# Reading a Binding Surface: A Three-Helix Minibinder on a Sulfur Carrier Protein

The surface to be covered has two characters: a greasy patch on a β-sheet, and beside it a rim of acidic and polar residues. It belongs to the molybdopterin synthase sulfur carrier subunit from Planctomycetota, a small protein of a family whose C-terminal glycine pair carries sulfur for molybdenum cofactor synthesis. The binder is a minibinder of 74 residues.

All structures and binding outcomes in these notes are computed predictions, not laboratory measurements.

Target sequence: MNCNRLSYNLSSGIRFTSRYQSAELPMAITIEVPSVLQAQCDGVDEIQLNASTVGDALHQLKSQSPDLYAAVCNEHGHLLTHINLFVNSSMLPKAAVNQHPLTDGDVITLFQIIAGG

Starting binder: PPFDVDPDALLKLAEAAIDSPDIETIIAILLAQLVAAIDANHGDDDDEDIYELYSTRSRLVNLYREYRRRRKKQ

Backbone model:
């Protein structure tokens, strides 16, 4: 039985990208918790998660560390105004936080600013 | 401008204070000022000054991570 000659030069060059969207795979990431918020997560200074976006990571915090989540996000899942969020060394605009994709090994850093006025 | 920021001076202040017990608060305040300056510089184009602000922001975050590493050794 000889089924293959040269019939798939065009099809095999693609490999199988048609059904697969890698953006949905969770990534191993770290959340660094500032000292002022550590009381909200039993004193830990970092949390390890597997998440595909920053929004996914924050949603998992709701289950794992609900007190920390309440200190960081409002009831709609958006960052509170006095919380700045960094992925690695770049601050995310608050409107873009929930959909921002994560890459394996990314570090999310939270800062809480005590507003004077 | 609402915030007159010298990014090199901010970074030098933070670096000089890295062993201070207040360094985390200092970095948070400096980052807030830097973010406000970036927002006020809502700028036109690829201004060289804006790139320095972005670079300083990244270096402050890296300095914060150095502080965290030192605290873990204590």
């Amino acid at each position: 039985m000889n089924c293959n000659r040269l019939s798939y030069n065009l099809s095999s060059g693609i490999r199988f990208t048609s059904r697969y969207q890698s953006a949905e795979l969770p990534m191993a990431i770290t959340i660094e918790v500032p000292s002022v918020l550590q009381a909200q997560c039993d004193g830990v200074d970092e949390i390890q998660l597997n998440a595909s976006t920053v929004g996914d990571a924050l949603h998992q915090l709701k289950s794992q560390s609900p007190d920390l989540y309440a200190a960081v996000c409002n009831e709609h899942g958006h960052l509170l105004t006095h919380i700045n969020l960094f992925v690695n060394s770049s601050m995310l605009p608050k409107a873009a936080v929930n959909q921002h994709p994560l890459t394996d090994g990314d570090v999310i850093t939270l800062f809480q600013i005590i507003a004077g006025g | 401008p609402p915030f007159d920021v010298d990014p090199d001076a901010l970074l030098k202040l933070a670096e000089a204070a890295i062993d201070s017990p207040d360094i985390e608060t200092i970095i948070a305040i400096l980052l807030a000022q830097l973010v406000a300056a970036i927002d006020a510089n809502h700028g036109d184009d690829d201004d060289e000054d804006i790139y320095e602000l972005y670079s300083t922001r990244s270096r402050l975050v890296n300095l914060y991570r150095e502080y965290r590493r030192r605290r873990k050794k204590q």

On the target, F86, M91, F111 and I113 form the greasy patch, while E32, D45 and E46 supply negative charge. S35, N88, S89 and T109 offer hydrogen-bonding groups.

The binder meets this surface with helices 2 and 3. From helix 2, E24 hydrogen-bonds to S35, while L31, A32 and V35 face F111, I113 and M91. From helix 3, R57, V61 and Y64 cover hydrophobic residues, S58 and N62 reach S89, and R65, R68 and K72 face the acidic rim. This design is the first current lead.

## 1. R57L, S58H, R65S and R68Y

This variant makes four replacements on helix 3. It ranks worse than the current lead, which stays unchanged.

In the lead, R57 lies against F86 and M91, and S58 hydrogen-bonds to the backbone of S89. R65 forms a salt bridge with E32, and R68 forms salt bridges with E32 and D45. The model settles on no reliable placement for the variant, so its new contacts cannot be read. Losing two positive charges opposite acids probably hurts, but the four effects cannot be separated.

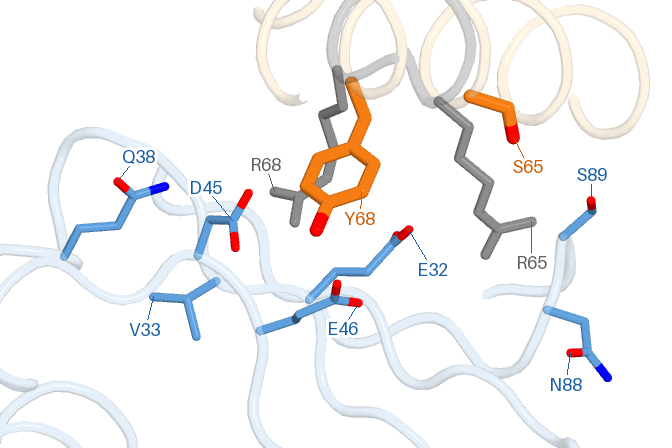
R65S and R68Y near target residues E32, D45 and N88, with the variant laid onto the earlier design's pose; the old side chains are gray, the new ones orange and the target's residues blue. In every panel, a dashed line is a polar contact in that particular model; the text follows the consensus of the predictions, so the two can differ.

## 2. A28K, Y64F, R65M and Y67D

Here two replacements alter charge directly (A28K, Y67D), one removes it (R65M), and Y64F strips a hydroxyl. The variant is less likely to bind, by the model, and is not carried forward.

A28 only grazes F111 and Q112, Y64 covers T109 and F111, and Y67 has no lasting target contact. R65 has the most to lose: its salt bridge with E32 and its hydrogen bonds to T109 and the backbone of N88. Methionine cannot replace that charge, a plausible part of the decline. Again, the variant's own placement is too uncertain to interpret.

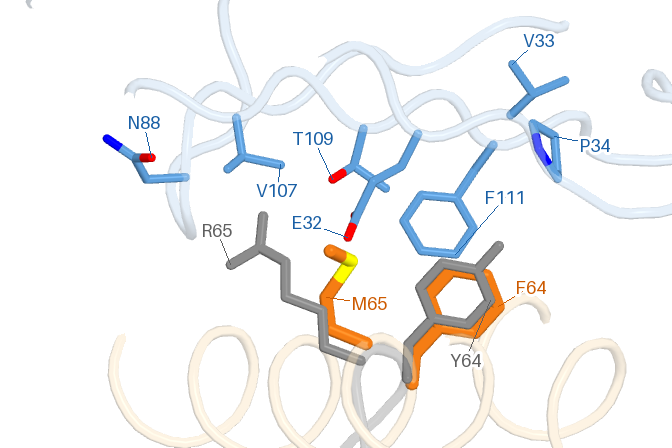
R65M and Y64F near target residues E32, N88, T109 and F111, with the variant laid onto the earlier design's pose.

## 3. L31S, R57Y and Y64F

Three positions facing the greasy patch change together. The set is expected to reduce affinity, and the current lead stands.

L31 rests on F111, R57 on F86 and M91, and Y64 on T109 and F111. Serine is small and polar, so L31S likely gives up hydrophobic cover over F111. How much each replacement contributes is unknown, and the model gives no dependable view of the new contacts.

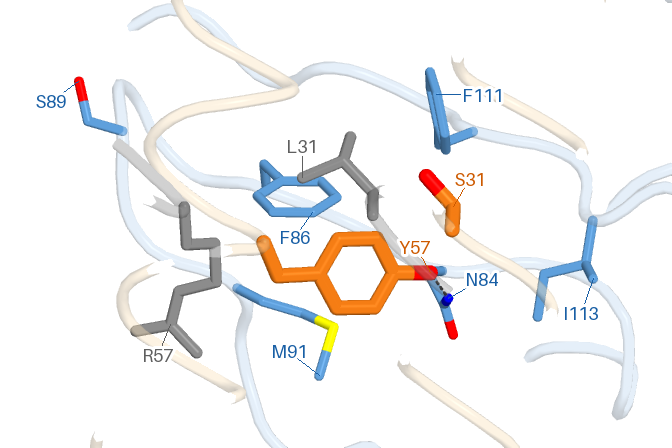
R57Y and L31S near target residues F86, M91, F111 and I113.

## 4. E24K, L31Q and S58F

This variant reverses a charge at E24, puts a polar side chain at L31 and a bulky aromatic one at S58. It ranks worse, so none of the three is kept.

E24 hydrogen-bonds to both the side chain and the backbone of S35, L31 covers F111, and S58 hydrogen-bonds to the backbone of S89. Phenylalanine's side chain cannot form that last bond, which may contribute. No trustworthy pose shows what the new residues do, and the blame stays shared.

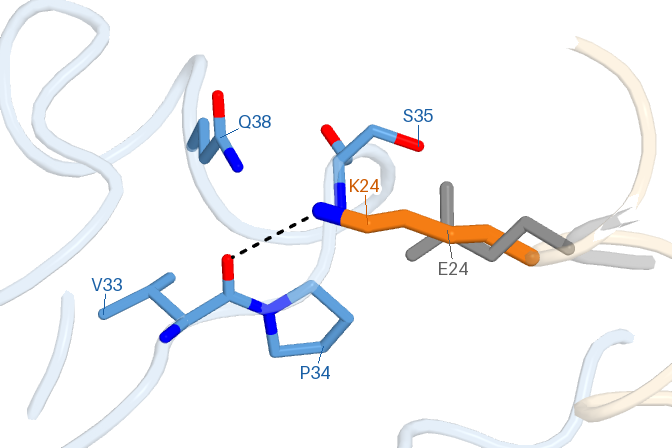
E24K near target residues V33, P34 and S35.

## 5. Y67N

A single replacement on helix 3 exchanges an aromatic side chain for a small polar one. It is predicted to be harmless, ranking about level with the current lead, which is retained.

Neither Y67 nor N67 holds a lasting contact with the target, which fits the flat result. The model also drops R65's hydrogen bonds to T109 and the backbone of N88, yet the ranking hardly moves.

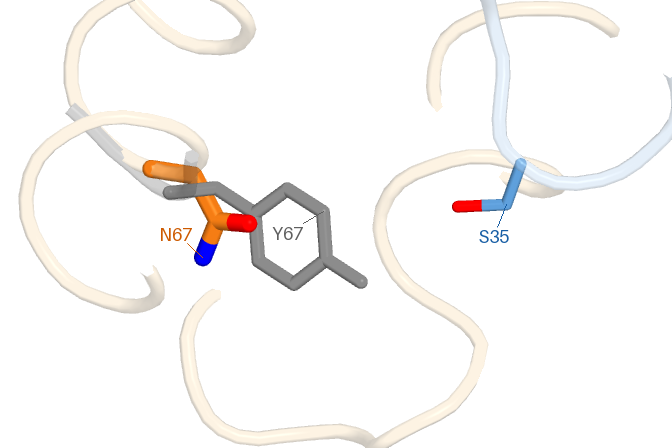
Y67N, with target residue S35 drawn.

## 6. E24A

This variant tests E24 alone, cutting its side chain back to a methyl group. The replacement is predicted to be harmful, and E24 remains in the lead.

E24 touches S35 and hydrogen-bonds to its side chain and backbone. Alanine's side chain can form neither bond, the likeliest reason for the loss. The variant's pose is uncertain, but with only one change, the decline belongs to this position.

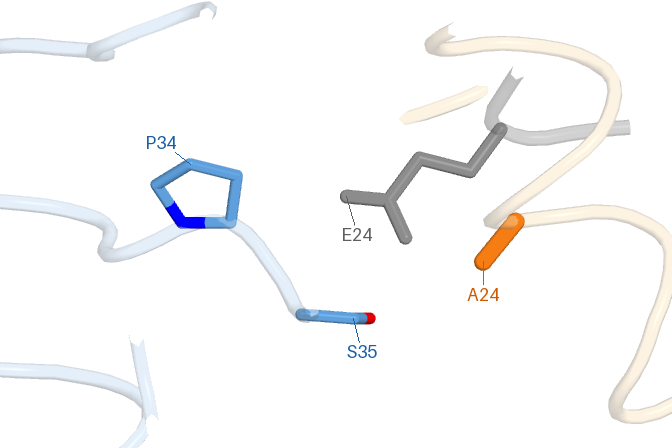
E24A near target residues P34 and S35.

## 7. R65H

One replacement puts histidine where R65 faces the acidic rim. It is more likely to bind, by the model, and becomes the current lead.

R65 had a salt bridge with E32, hydrogen bonds to T109 and the backbone of N88, and contact with V107. H65 keeps only a hydrogen bond to E32, and N62 loses its hydrogen bond to S89. The contact list therefore shrinks while the ranking improves; these contacts do not explain the gain.

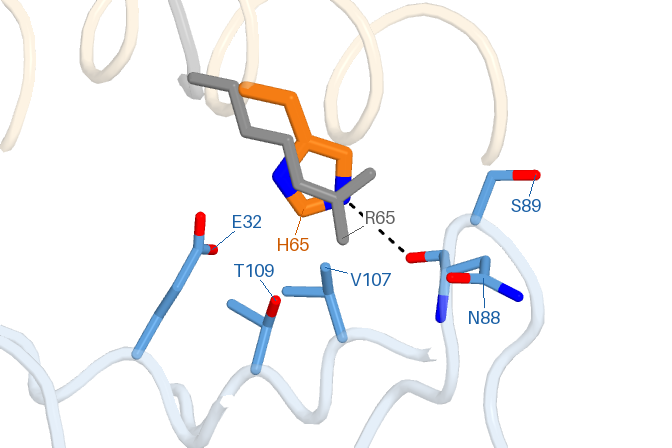
R65H near target residues E32, N88, V107 and T109.

## 8. E24M, I29L and R68V

Two charged residues become hydrophobic, and I29 changes to its isomer leucine. This ranks far worse, and the lead keeps all three original residues.

E24 holds S35 through hydrogen bonds. R68 pairs with E32 and D45 and hydrogen-bonds to the backbones of V33 and D45. I29 merely brushes I114. Removing R68's positive charge beside two acids is a likely contributor, though E24M changes at the same time. The model offers no firm placement for the new side chains.

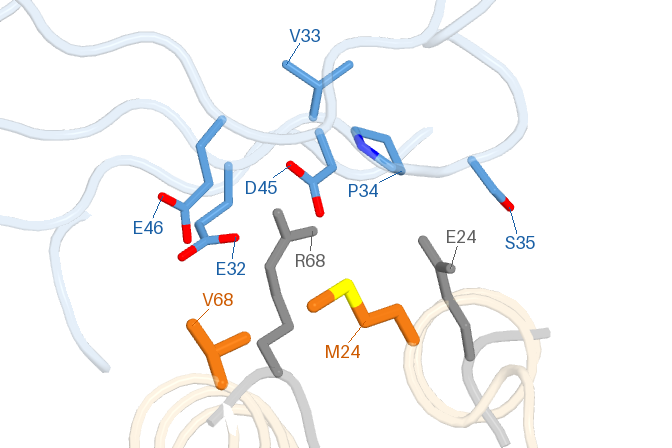
R68V and E24M near target residues E32, S35 and D45.

## 9. V35I

On helix 2, isoleucine replaces valine, adding one carbon to a hydrophobic side chain. The replacement is predicted to be helpful and is carried forward with R65H.

V35 rests against M91; I35 touches both M91 and N84. The slightly larger side chain probably covers more of the target here without changing the local chemistry.

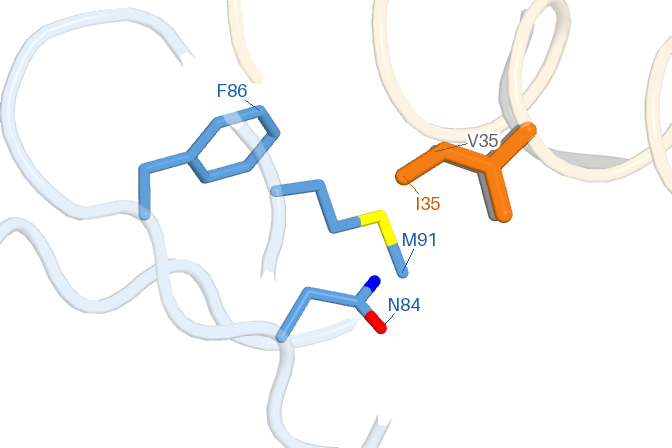
V35I near target residues N84, F86 and M91.

## 10. K72I

Late in helix 3, an uncharged isoleucine replaces lysine. The variant is expected to reduce affinity, so K72 stays.

K72 forms a salt bridge with E46, whereas I72 only grazes it. Loss of a positive charge opposite a negative one is the simplest explanation.

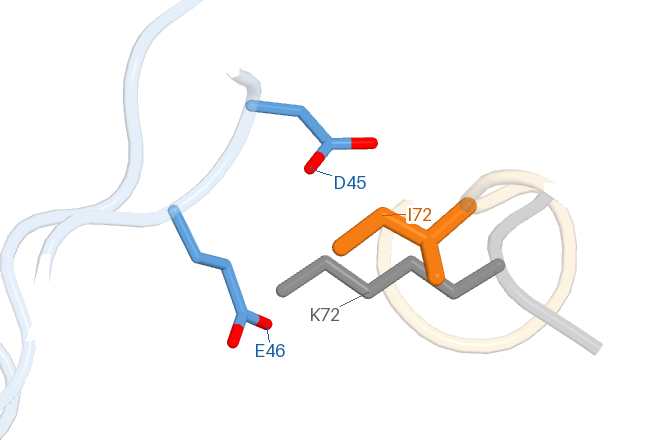
K72I near target residues D45 and E46, with the old binder laid onto the new pose.

## 11. S58A

This replacement removes only the hydroxyl group of S58. It makes almost no difference to the predicted ranking, and the lead keeps serine.

S58 hydrogen-bonds to the backbone of S89; A58 loses that bond and retains a slight touch. The model therefore appears to place little weight on this bond.

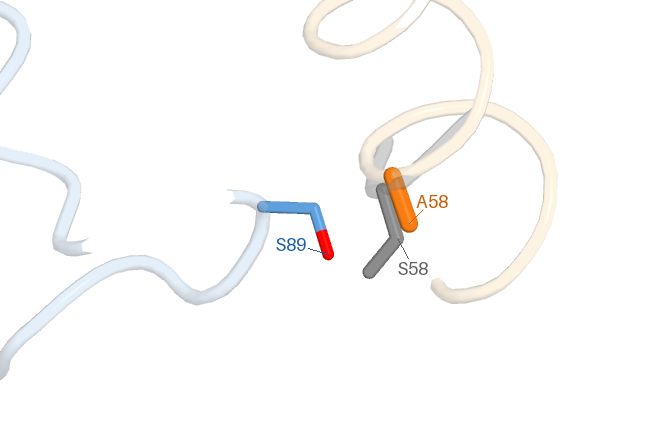
S58A near target residue S89.

## 12. R57M, H65Q and R68I

Three helix 3 positions change, two of them facing the acidic rim. The variant ranks far worse and is set aside.

M57 keeps R57's contacts with F86 and M91. Q65 exchanges H65's hydrogen bond to E32 for one to T109, and S58 gains contact with S89. I68, however, has no lasting contact, so R68's salt bridges with E32 and D45 vanish. That lost charge pairing is a probable contributor, although H65Q may share the cost.

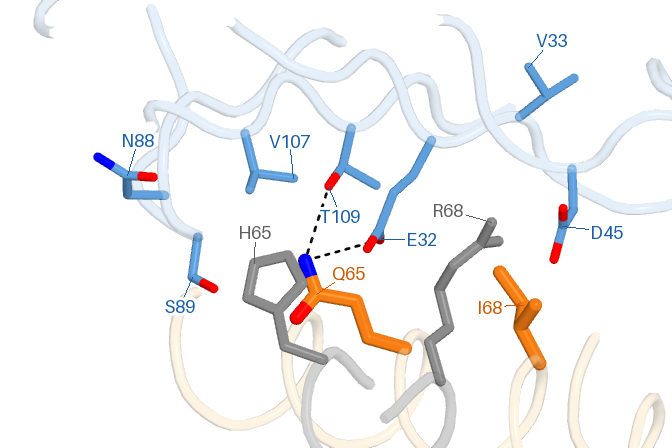
H65Q and R68I near target residues E32, D45, N88 and T109.

## 13. A28V, A32G, R57M and Y67W

This set enlarges A28, trims A32, makes R57 uncharged and changes one aromatic residue for another at Y67. By the model it is more likely to bind, and all four replacements enter the lead.

V28 now covers F111 and I113, where A28 only skimmed F111 and I114. G32 lightly touches I113 and A115, M57 retains F86 and M91, and W67 makes no steady contact. Elsewhere, V61 gains F111 and S58 gains S89. Added hydrophobic cover may help, but the credit belongs to the set.

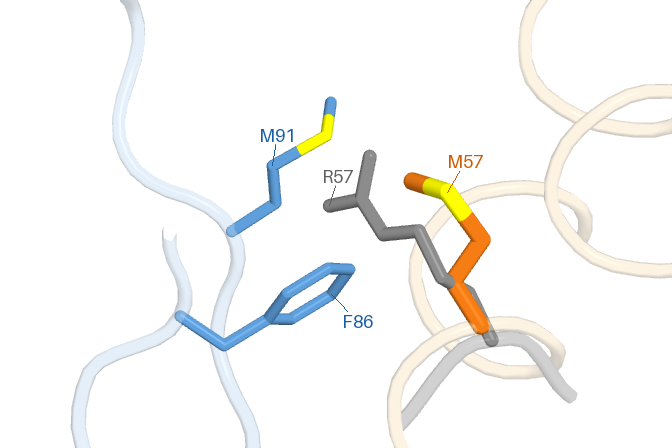
R57M near target residues F86 and M91.

## 14. E24D, Y64R and R68A

Here an acid is shortened, an aromatic residue becomes positively charged, and an arginine is cut to alanine. The set ranks far worse, leaving the lead intact.

D24 still hydrogen-bonds to the side chain and backbone of S35. R64 keeps F111 and gains a salt bridge with E32, but gives up Y64's contact with T109. A68 reaches nothing steadily, losing the salt bridges with E32 and D45. R64's new charge evidently does not make up for the combined changes, though their separate costs remain unknown.

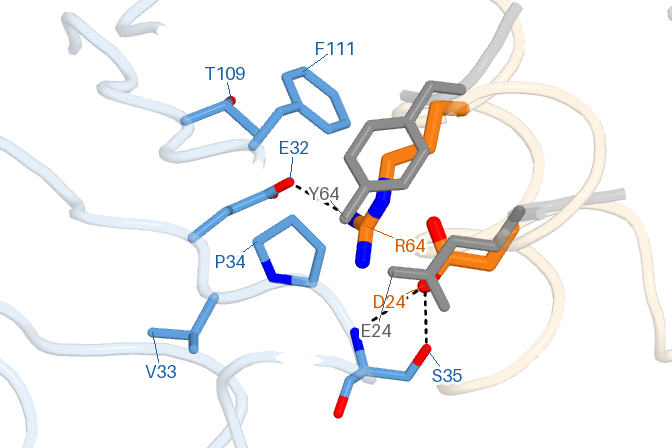
Y64R and E24D near target residues E32, P34, S35 and F111.

## 15. I23F, A36G and A40R

Three helix 2 residues without steady target contacts change together. The variant is expected to enhance affinity, and the whole set is carried forward.

F23 still has no steady contact, G36 brushes A115 and G116, and R40 grazes G116. Nearby, I27 gains F111 and I35 gains A115, while V28 and V61 lose F111. With gains and losses mixed, the contacts give no clear cause.

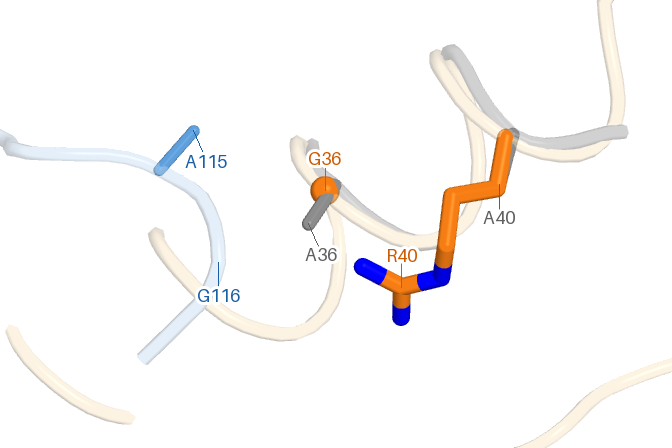
A36G and A40R near target residues A115 and G116.

## 16. L13E, D39E and N62E

This variant places glutamate at three positions, one on each helix. It ranks about the same, and the lead is not changed.

E13 has no steady contact, just like L13. E39 still grazes A115, and E62 still grazes S89, matching the residues they replace. Unchanged contacts fit an unchanged ranking.

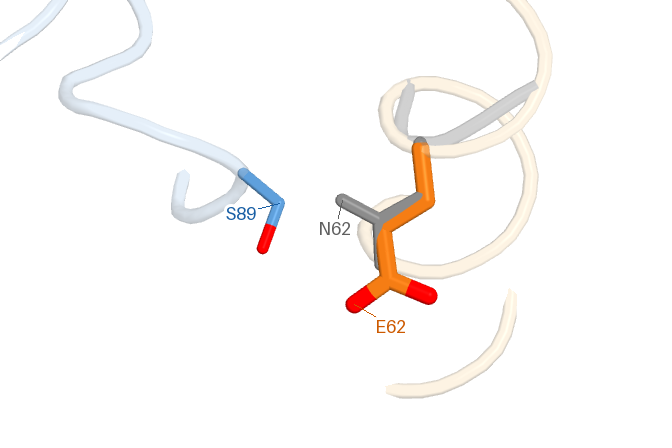
N62E near target residue S89.

## 17. I26V

Valine replaces isoleucine at a helix 2 position away from the target. The change is predicted to be neutral, and I26 stays.

Neither side chain holds a steady target contact. L31 gains contact with F86, but this brings no clear advantage.

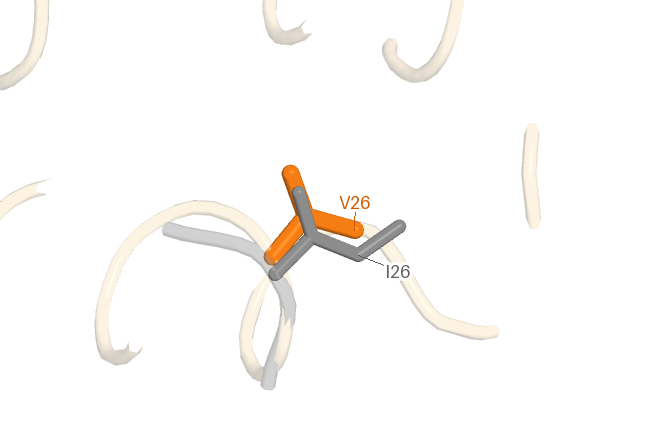
I26V, with no target residue close enough to be drawn.

## 18. E24Q, Y54F and R71Y

This set removes E24's charge, Y54's hydroxyl and R71's charge. It ranks worse, and all three original residues are retained.

Q24 keeps a hydrogen bond to the side chain of S35 but loses the one to its backbone. F54 and Y71 lose slight contacts with M91 and S35. R68 gains a salt bridge with E46, which does not rescue the ranking. The weaker hold on S35 may matter, but the set does not isolate it.

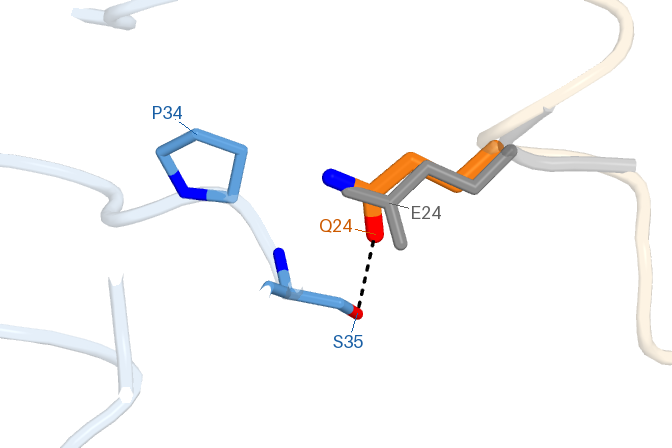
E24Q near target residues P34 and S35.

## The final design

The best design overall is the lead formed by the I23F, A36G and A40R set, which also carries R65H, V35I, A28V, A32G, R57M and Y67W. It ranks far better than the starting binder.

Final binder: PPFDVDPDALLKLAEAAIDSPDFETIIVILLGQLIGAIDRNHGDDDDEDIYELYSTMSRLVNLYHEWRRRRKKQ

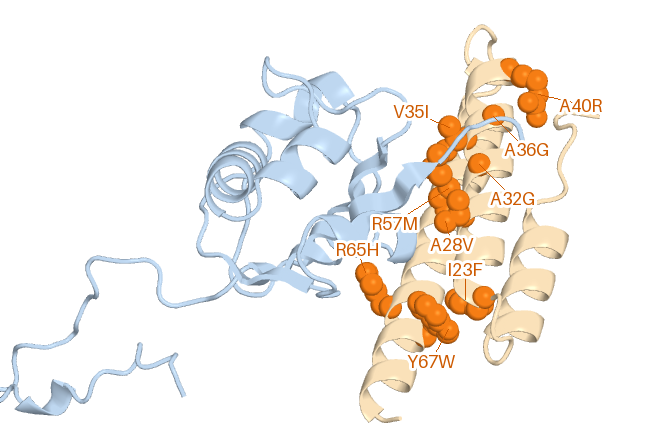
The whole final complex, with the target pale blue, the binder pale orange and the side chains that differ from the start shown as orange spheres.

## What this target wants from a binder

The predictions favor glutamate at position 24, facing S35. Alanine alone is harmful there, and every set that replaces E24 ranks worse, even where aspartate keeps the hydrogen bonds.

They also favor positive charge opposite the acidic rim. K72 facing E46 has direct support from a single replacement. R68, facing E32 and D45, has strong but shared support: every set that removes it ranks worse or far worse. Position 65 is subtler, since histidine alone outranks arginine despite fewer contacts. More charge is not automatically better.

Over F86, M91, F111 and I113, hydrophobic cover is favored. Isoleucine at 35 is supported on its own; valine at 28 and methionine at 57 are supported only within a successful set. Keeping L31 and Y64 is prudent, because the sets that alter them rank worse, but neither is tested alone. Near the target's glycine-rich tail, glycines at 32 and 36 also arrive in improved sets, and in the final model G32 makes a backbone-to-backbone hydrogen bond with G116.

Some positions are forgiving: S58 tolerates alanine, Y67 tolerates asparagine, and I26 tolerates valine. The main things to avoid are losing the hold on S35 and leaving the acidic rim without its positive partners.